The target was a DUF960 family protein from Macrococcus: MTKMKAPERYITRGIQGNLSPHLQQILFSLVDTRDNDAEKNGQKADYLSVFHIKRKDKRHIQIKMLQEQPPYNLKYMIQSIEDFKKSKVYVVREDDIDPFYIMLLPTEY

The starting binder was a nanobody (VHH): DVQLQESGGGLVQAGGSLRLSCAASGSLYSLARVGWWRQAPGKEREFVARILRFGVIELADSVKGRFTISIDSAENTLALQMNRLKPEDTAVYYCFASLGVGYWGQGTQVTVSS

Predicted structure:
Amino acid sequence: MTKMKAPERYITRGIQGNLSPHLQQILFSLVDTRDNDAEKNGQKADYLSVFHIKRKDKRHIQIKMLQEQPPYNLKYMIQSIEDFKKSKVYVVREDDIDPFYIMLLPTEY
Amino acid sequence: DVQLQESGGGLVQAGGSLRLSCAASGSLYSLARVGWWRQAPGKEREFVARILRFGVIELADSVKGRFTISIDSAENTLALQMNRLKPEDTAVYYCFASLGVGYWGQGTQVTVSS
Repeated sequence: MTKMKAPERYITRGIQGNLSPHLQQILFSLVDTRDNDAEKNGQKADYLSVFHIKRKDKRHIQIKMLQEQPPYNLKYMIQSIEDFKKSKVYVVREDDIDPFYIMLLPTEY
Repeated sequence: DVQLQESGGGLVQAGGSLRLSCAASGSLYSLARVGWWRQAPGKEREFVARILRFGVIELADSVKGRFTISIDSAENTLALQMNRLKPEDTAVYYCFASLGVGYWGQGTQVTVSS
């Protein structure tokens, strides 16, 4: 069986004060999906994911997910009226005994 | 390999305080996780507190508000400040660190009497 256990998810104080749990869960899920897809192809995705979050209209938020190695750029639209104070977010994967994710603001990197 | 050595354990009355230290053979800041676990007689080893990268701290619910975890950069030691100790905090306390593999100290006994 090649099934990966889902990594533990952590946030910094900056994220706690600036990004809703709903958006946090979406971003973590995108990283999890990207990492699982890479594993299925015998590859390992970049440990650093960069997210840009932009309100497109009253009901829609665009999320752009970027990585450098290998280059990767996908856009997602979600339906949400929630507010958010920060438009750029990082997620770092630590490949430790058990892998885990930390979500943080660029100023906390 | 990282070598870990605990100190600061002892006997203290309920309501008292102790400060545990863990000396490491390499920089604590280079590790993915550093923290404390404890084991009471007849029980499984349980998580107490840890520090991750980017200032992330996690504490077990049973010690929140009473224990504080920190790194002393001048001494390169991991500290656990334990306040308002209760008899149920009685255990052997282990320093733990990981980077790909886990490392454990030998443990230090903390005994809290009524």

Residues are numbered sequentially along each chain, without an antibody scheme. All structures were computed rather than measured, as was every judgment of whether an edit strengthened, weakened or preserved binding.

The site combined a largely hydrophobic strand surface (target Y10, V92, F100, I102 and L104, with T12 and Y109 in nearby loops) and an acidic stretch from target E94 to D98. Binder CDR2 laid L52, F54 and V56 on the hydrophobic part, with R50 and E58 hydrogen bonded to target Y10 and R53 paired with target E94. Binder A32 and R33 in CDR1, and S98, L99 and G100 in CDR3, gathered around target D96.

## Mutant 1: E58→Q

The CDR2 edit E58→Q was predicted to destabilize the complex. Glutamate had hydrogen bonded to target Y10, whereas glutamine only rested against it. The two side chains are nearly the same size, so the lost negative charge may have mattered.

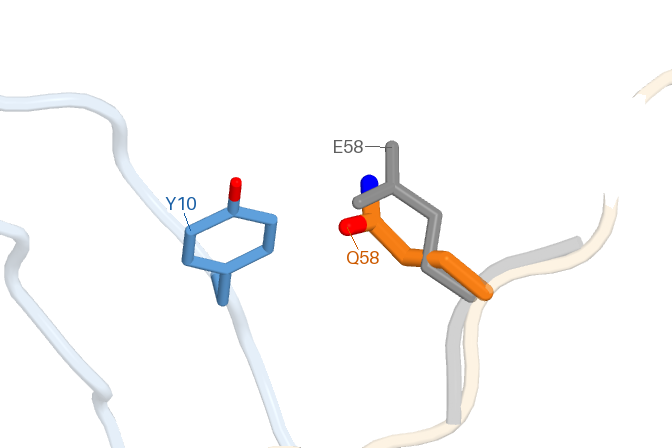
E58→Q beside target Y10, with the old side chain in gray, the new one in orange and the target in blue. In every panel, a dashed line is a polar contact in that particular model; the text counts only contacts that most of the models share.

## Mutant 2: V56→L

With V56→L in CDR2, the predicted destabilization was large. Valine had sat against target Y10 and T12, and the mutant could not be placed reliably on the target. The longer leucine probably did not fit the space available.

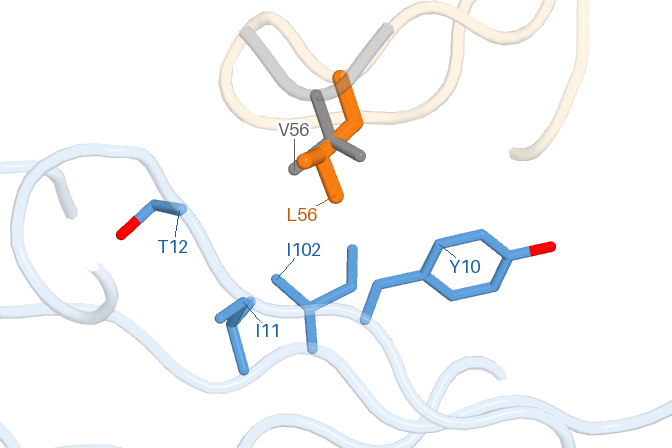
V56→L with target Y10, I11, T12 and I102.

## Mutant 3: L52→F

L52→F, also in CDR2, was predicted to make the complex less stable. Phenylalanine contacted target Y10 and F100 as leucine had, but binder E58 lost its hydrogen bond to Y10. The bulkier ring may have disturbed the arrangement around that tyrosine.

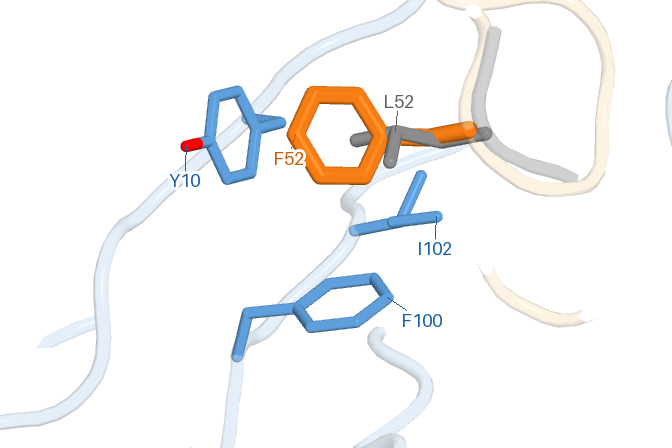
L52→F with target Y10, F100 and I102.

## Mutant 4: V101→E

V101→E in CDR3 was predicted to stabilize the complex and was carried forward into the best design so far. Both side chains only grazed target D96 and I97, so the contacts did not explain the gain.

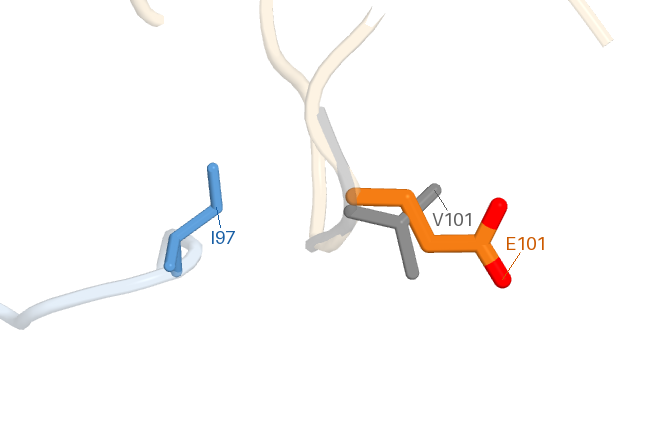
V101→E near target I97.

## Mutant 5: A32→R

A32→R in CDR1 left predicted stability about the same and was not kept. Arginine retained alanine's contact with target D96 and reached target E94 to form a salt bridge. The cost of desolvating and ordering a long charged side chain may have offset the new pairing.

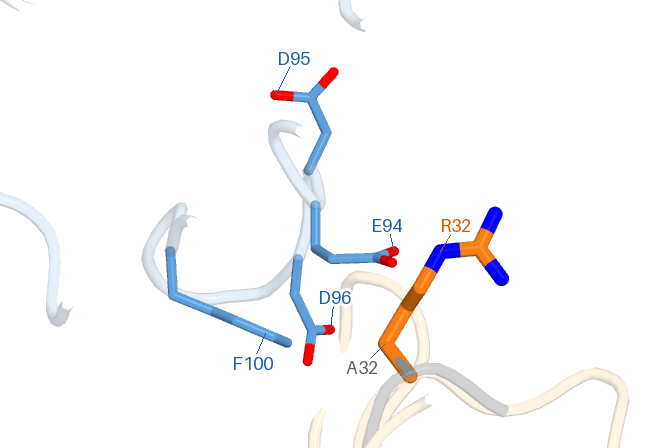
A32→R with target E94, D95, D96 and F100.

## Mutant 6: A32→N + S98→I + G100→A

Together, A32→N + S98→I + G100→A were predicted to destabilize the complex severely. All three original residues had engaged target D96, through packing at binder A32, a hydrogen bond from S98 and a backbone hydrogen bond from G100. No dependable binding mode emerged. Crowding around D96 was plausible, since every edit added bulk, but none could be singled out.

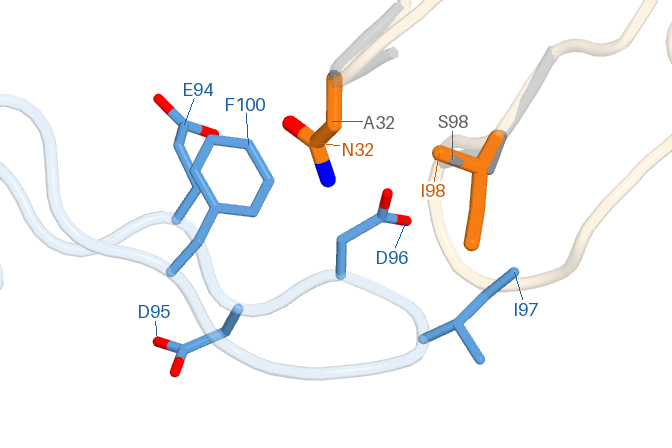
A32→N and S98→I laid onto the earlier design's pose, with target E94, D95, D96, I97 and F100.

## Mutant 7: L52→K

L52→K brought a large predicted loss of stability. Leucine had lain against the rings of target Y10 and F100, and with lysine the binder's placement became uncertain. Burying a charge in that aromatic patch was probably costly.

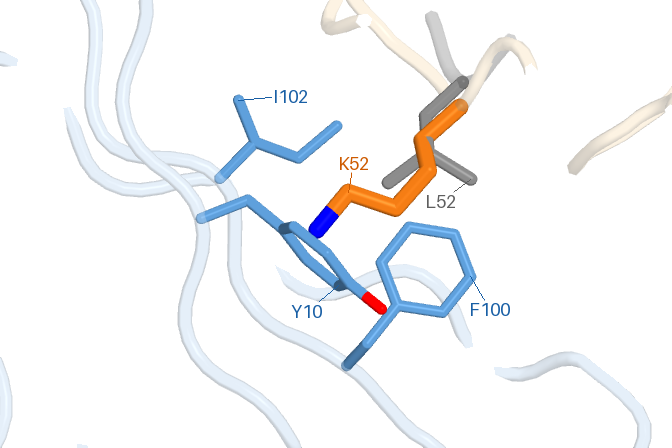
L52→K superimposed on the earlier design's pose, with target Y10, F100 and I102.

## Mutant 8: S98→N

The CDR3 edit S98→N was predicted to destabilize the complex strongly. Asparagine still hydrogen bonded to target D96, but leaned on that residue instead of target I97. Binder A32 and R33 stopped packing against D96, and binder L99 lost its backbone hydrogen bond to it.

A new salt bridge from binder R50 to target E8 and a contact from binder L52 to target I102 did not compensate. The larger side chain seemed to keep its own bond while dislodging its neighbors.

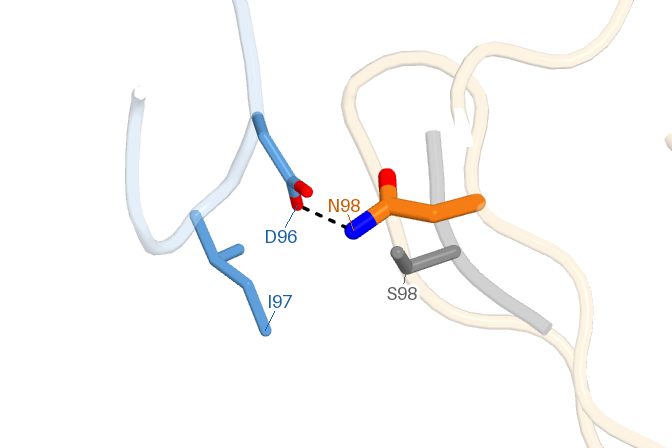
S98→N with target D96 and I97.

## Mutant 9: R53→N

For R53→N in CDR2, the prediction was a much less stable complex. Arginine had lain along target E94 and formed a salt bridge with it, and the mutant gave no trustworthy model. Asparagine, short and neutral, presumably lacked both the reach and the charge.

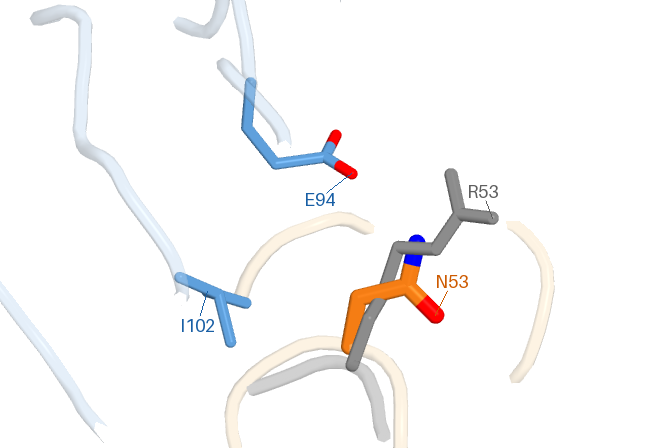
R53→N laid onto the earlier design's pose, with target E94 and I102.

## Mutant 10: L99→Y

L99→Y in CDR3 made little difference to predicted stability and was not retained. Leucine had hydrogen bonded to target D96 through its backbone, while tyrosine only brushed that residue. The contacts did not show why this cost so little.

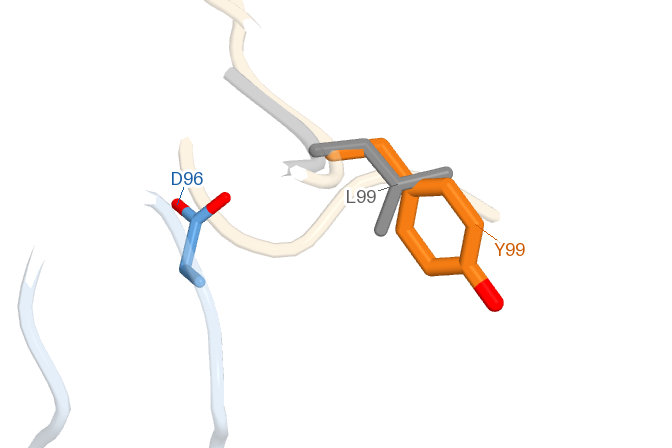
L99→Y beside target D96.

## Mutant 11: L52→F

L52→F, now made alongside binder E101, was again predicted to destabilize the complex. The ring still met target Y10 and F100, but binder E58 lost its hydrogen bond to Y10, and binder R33 its packing against target D96. Extra bulk here appeared to unsettle neighboring contacts.

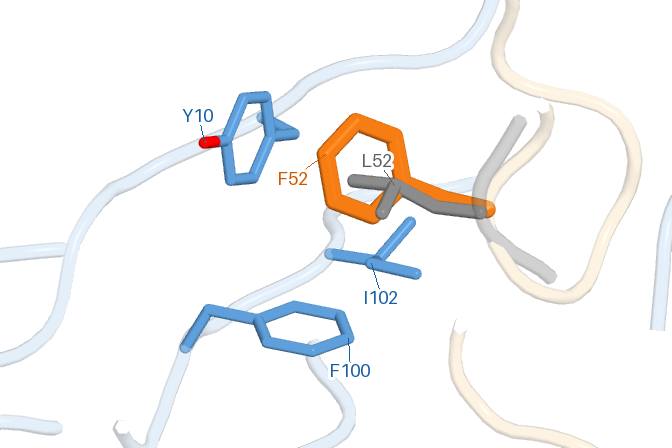
L52→F among target Y10, F100 and I102.

## Mutant 12: A32→D + R33→A + E58→L

A32→D + R33→A + E58→L was predicted to destabilize the complex greatly. The binder could not be docked convincingly. The edits put an acid beside target D96, removed the arginine that had engaged target D96, D98 and F100, and replaced the carboxylate next to target Y10. Any of these could have contributed.

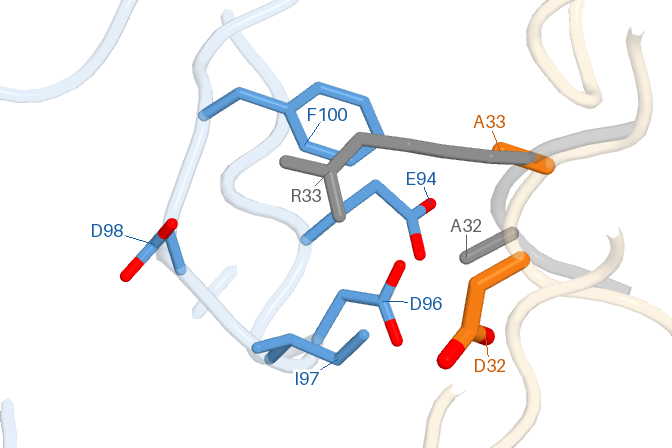
A32→D and R33→A laid onto the earlier design's pose, with target E94, D96, I97, D98 and F100.

## Mutant 13: R33→K + R53→Y + F54→Y

Predicted stability fell sharply with R33→K + R53→Y + F54→Y, and the bound orientation was unresolved. Lysine kept the charge but may not have reproduced arginine's hold on both target D96 and the D98 backbone. Binder Y53 could not form a salt bridge with target E94, and binder Y54 brought a hydroxyl to a hydrophobic contact. Their effects could not be separated.

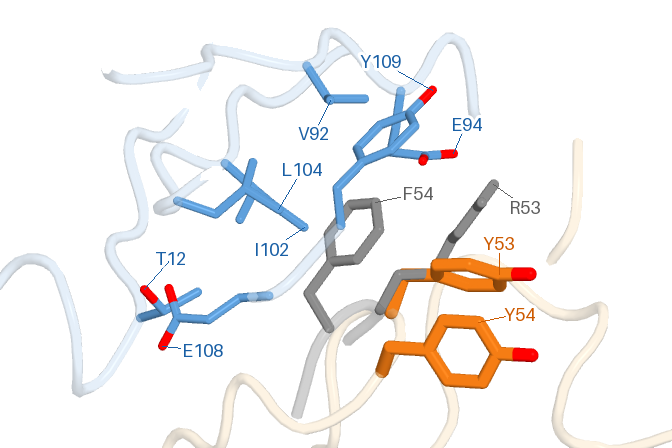
R53→Y and F54→Y superimposed on the earlier design's pose, with target V92, E94, I102, L104 and Y109.

## Mutant 14: F54→M

F54→M alone was predicted to destabilize the complex heavily. The CDR2 phenylalanine had nestled among target V92, I102, L104 and Y109, and methionine yielded no reliable complex. Hydrophobicity alone seemed insufficient, perhaps because a flexible chain could not fill the patch as a flat ring did.

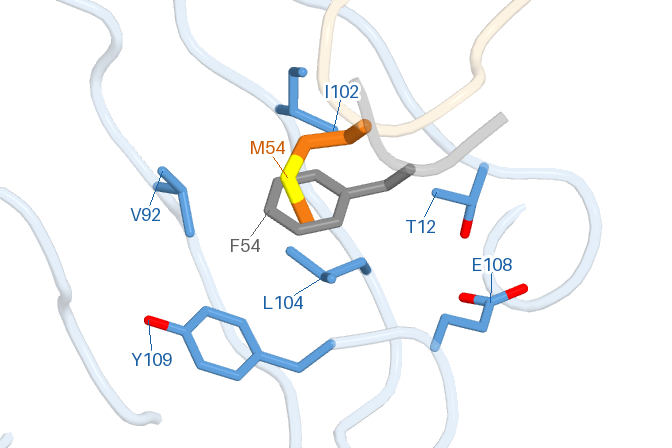
F54→M laid onto the earlier design's pose, with target V92, I102, L104 and Y109.

## Mutant 15: R33→H + V56→I + G102→K

The combination R33→H + V56→I + G102→K gave a large predicted destabilization, with no settled binding geometry. Histidine, shorter and mostly neutral, was unlikely to preserve the salt bridge to target D96. Isoleucine added bulk by target Y10 and T12, and lysine replaced a glycine that had skimmed target I97. No single edit could be blamed.

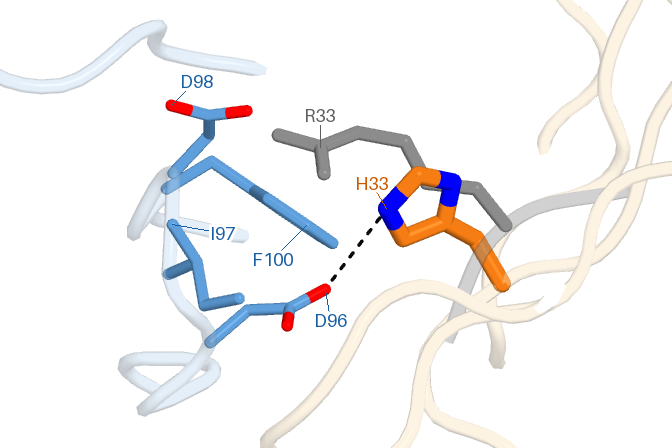
R33→H with target D96, I97, D98 and F100.

## Mutant 16: S98→L

With S98→L, the complex was predicted to be far less stable. Serine had hydrogen bonded to target D96 while touching target I97, and the mutant's contacts could not be assigned reliably. Taken with the asparagine result, this suggested room for only a small polar side chain.

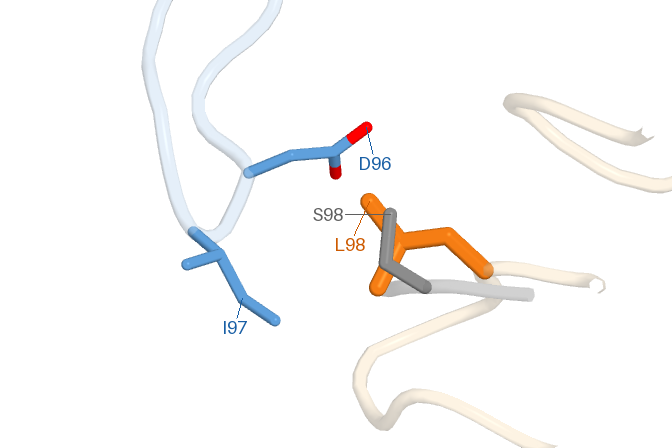
S98→L with target D96 and I97.

## Mutant 17: E58→D

E58→D was predicted to stabilize the complex and joined V101→E in the best design so far. Aspartate packed against target Y10 in place of glutamate's hydrogen bond. Binder R33 gained a salt bridge with target D98, while binder R53 lost its packing against target E94.

Glutamine had also traded that hydrogen bond for packing, with the opposite outcome, so the bond was probably not decisive. Keeping the negative charge on a shorter side chain may have been the advantage.

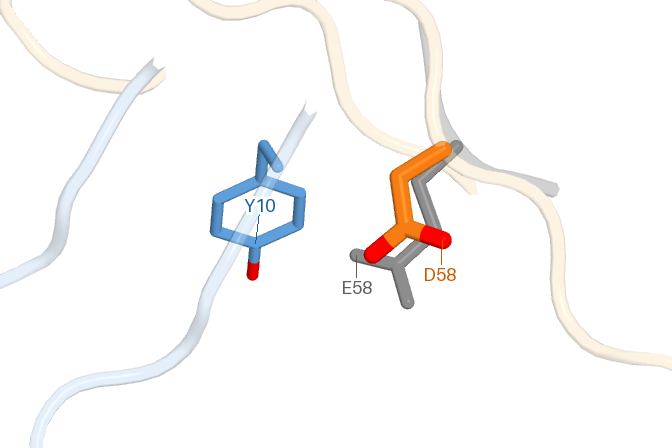
E58→D beside target Y10.

## Mutant 18: L99→K

L99→K was predicted to leave stability essentially unchanged and was set aside. The backbone hydrogen bond to target D96 persisted, as might be expected of a contact that did not use the side chain.

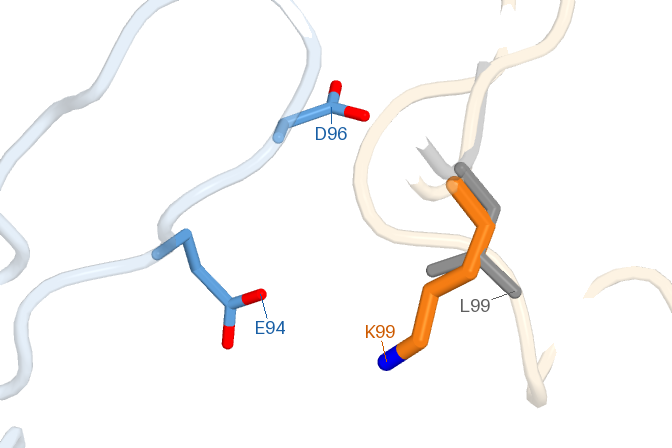
L99→K with target E94 and D96.

## Mutant 19: L31→F + A32→R + L99→K

L31→F + A32→R + L99→K was predicted to stabilize the complex, and all three edits were kept. Binder R32 preserved alanine's packing against target D96 and F100 and added a salt bridge to target E94. Binder K99 retained the backbone bond to D96, and CDR1 position 31 had no consistent target contact before or after.

A32→R and L99→K had each been neutral alone, the former in an earlier design, and L31→F was never tried separately. The gain could therefore be assigned only to the combination.

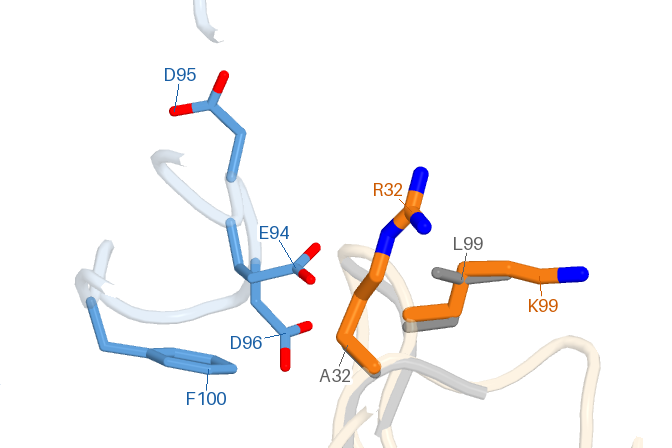
A32→R and L99→K with target E94, D95, D96 and F100.

## The final design

The best design overall carried L31→F + A32→R + E58→D + L99→K + V101→E: DVQLQESGGGLVQAGGSLRLSCAASGSLYSFRRVGWWRQAPGKEREFVARILRFGVIDLADSVKGRFTISIDSAENTLALQMNRLKPEDTAVYYCFASKGEGYWGQGTQVTVSS

Its complex was predicted to be far more stable than the starting one, and its interface was modelled with confidence.

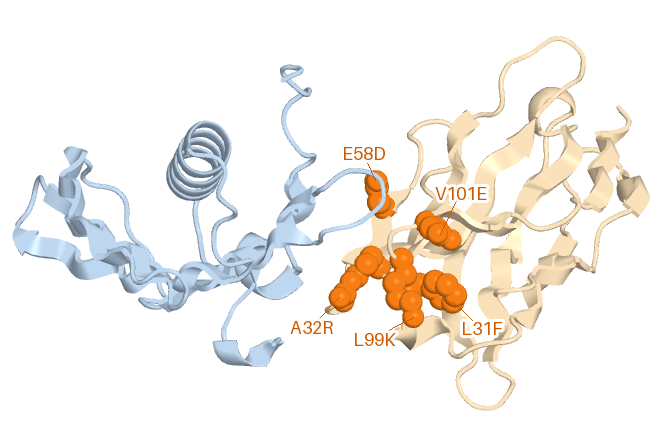
The whole final complex, with the target in pale blue, the binder in pale orange and the side chains that differ from the start as orange spheres.

## What this target wants

On the hydrophobic surface, the predictions favored a close fit from CDR2: binder F54 against target V92, I102, L104 and Y109, binder L52 against target Y10 and F100, and binder V56 against target Y10 and T12. Beside Y10, where binder R50 supplied a hydrogen bond, aspartate was the best residue tried at binder position 58.

Along the acidic stretch, they favored binder R53 facing target E94 and binder R33 facing target D96, although R33 was only ever replaced in combinations. A small serine at binder position 98 and the backbone of positions 99 and 100 completed the hold on D96. Binder position 99 tolerated varied side chains, position 32 accepted arginine, and glutamate was preferred to valine at 101 despite little contact.

The predictions argued against extra bulk at binder positions 52, 56 and 98, a positive charge at 52, a flexible chain in place of the ring at 54, and removal of the charge at 53 or 58.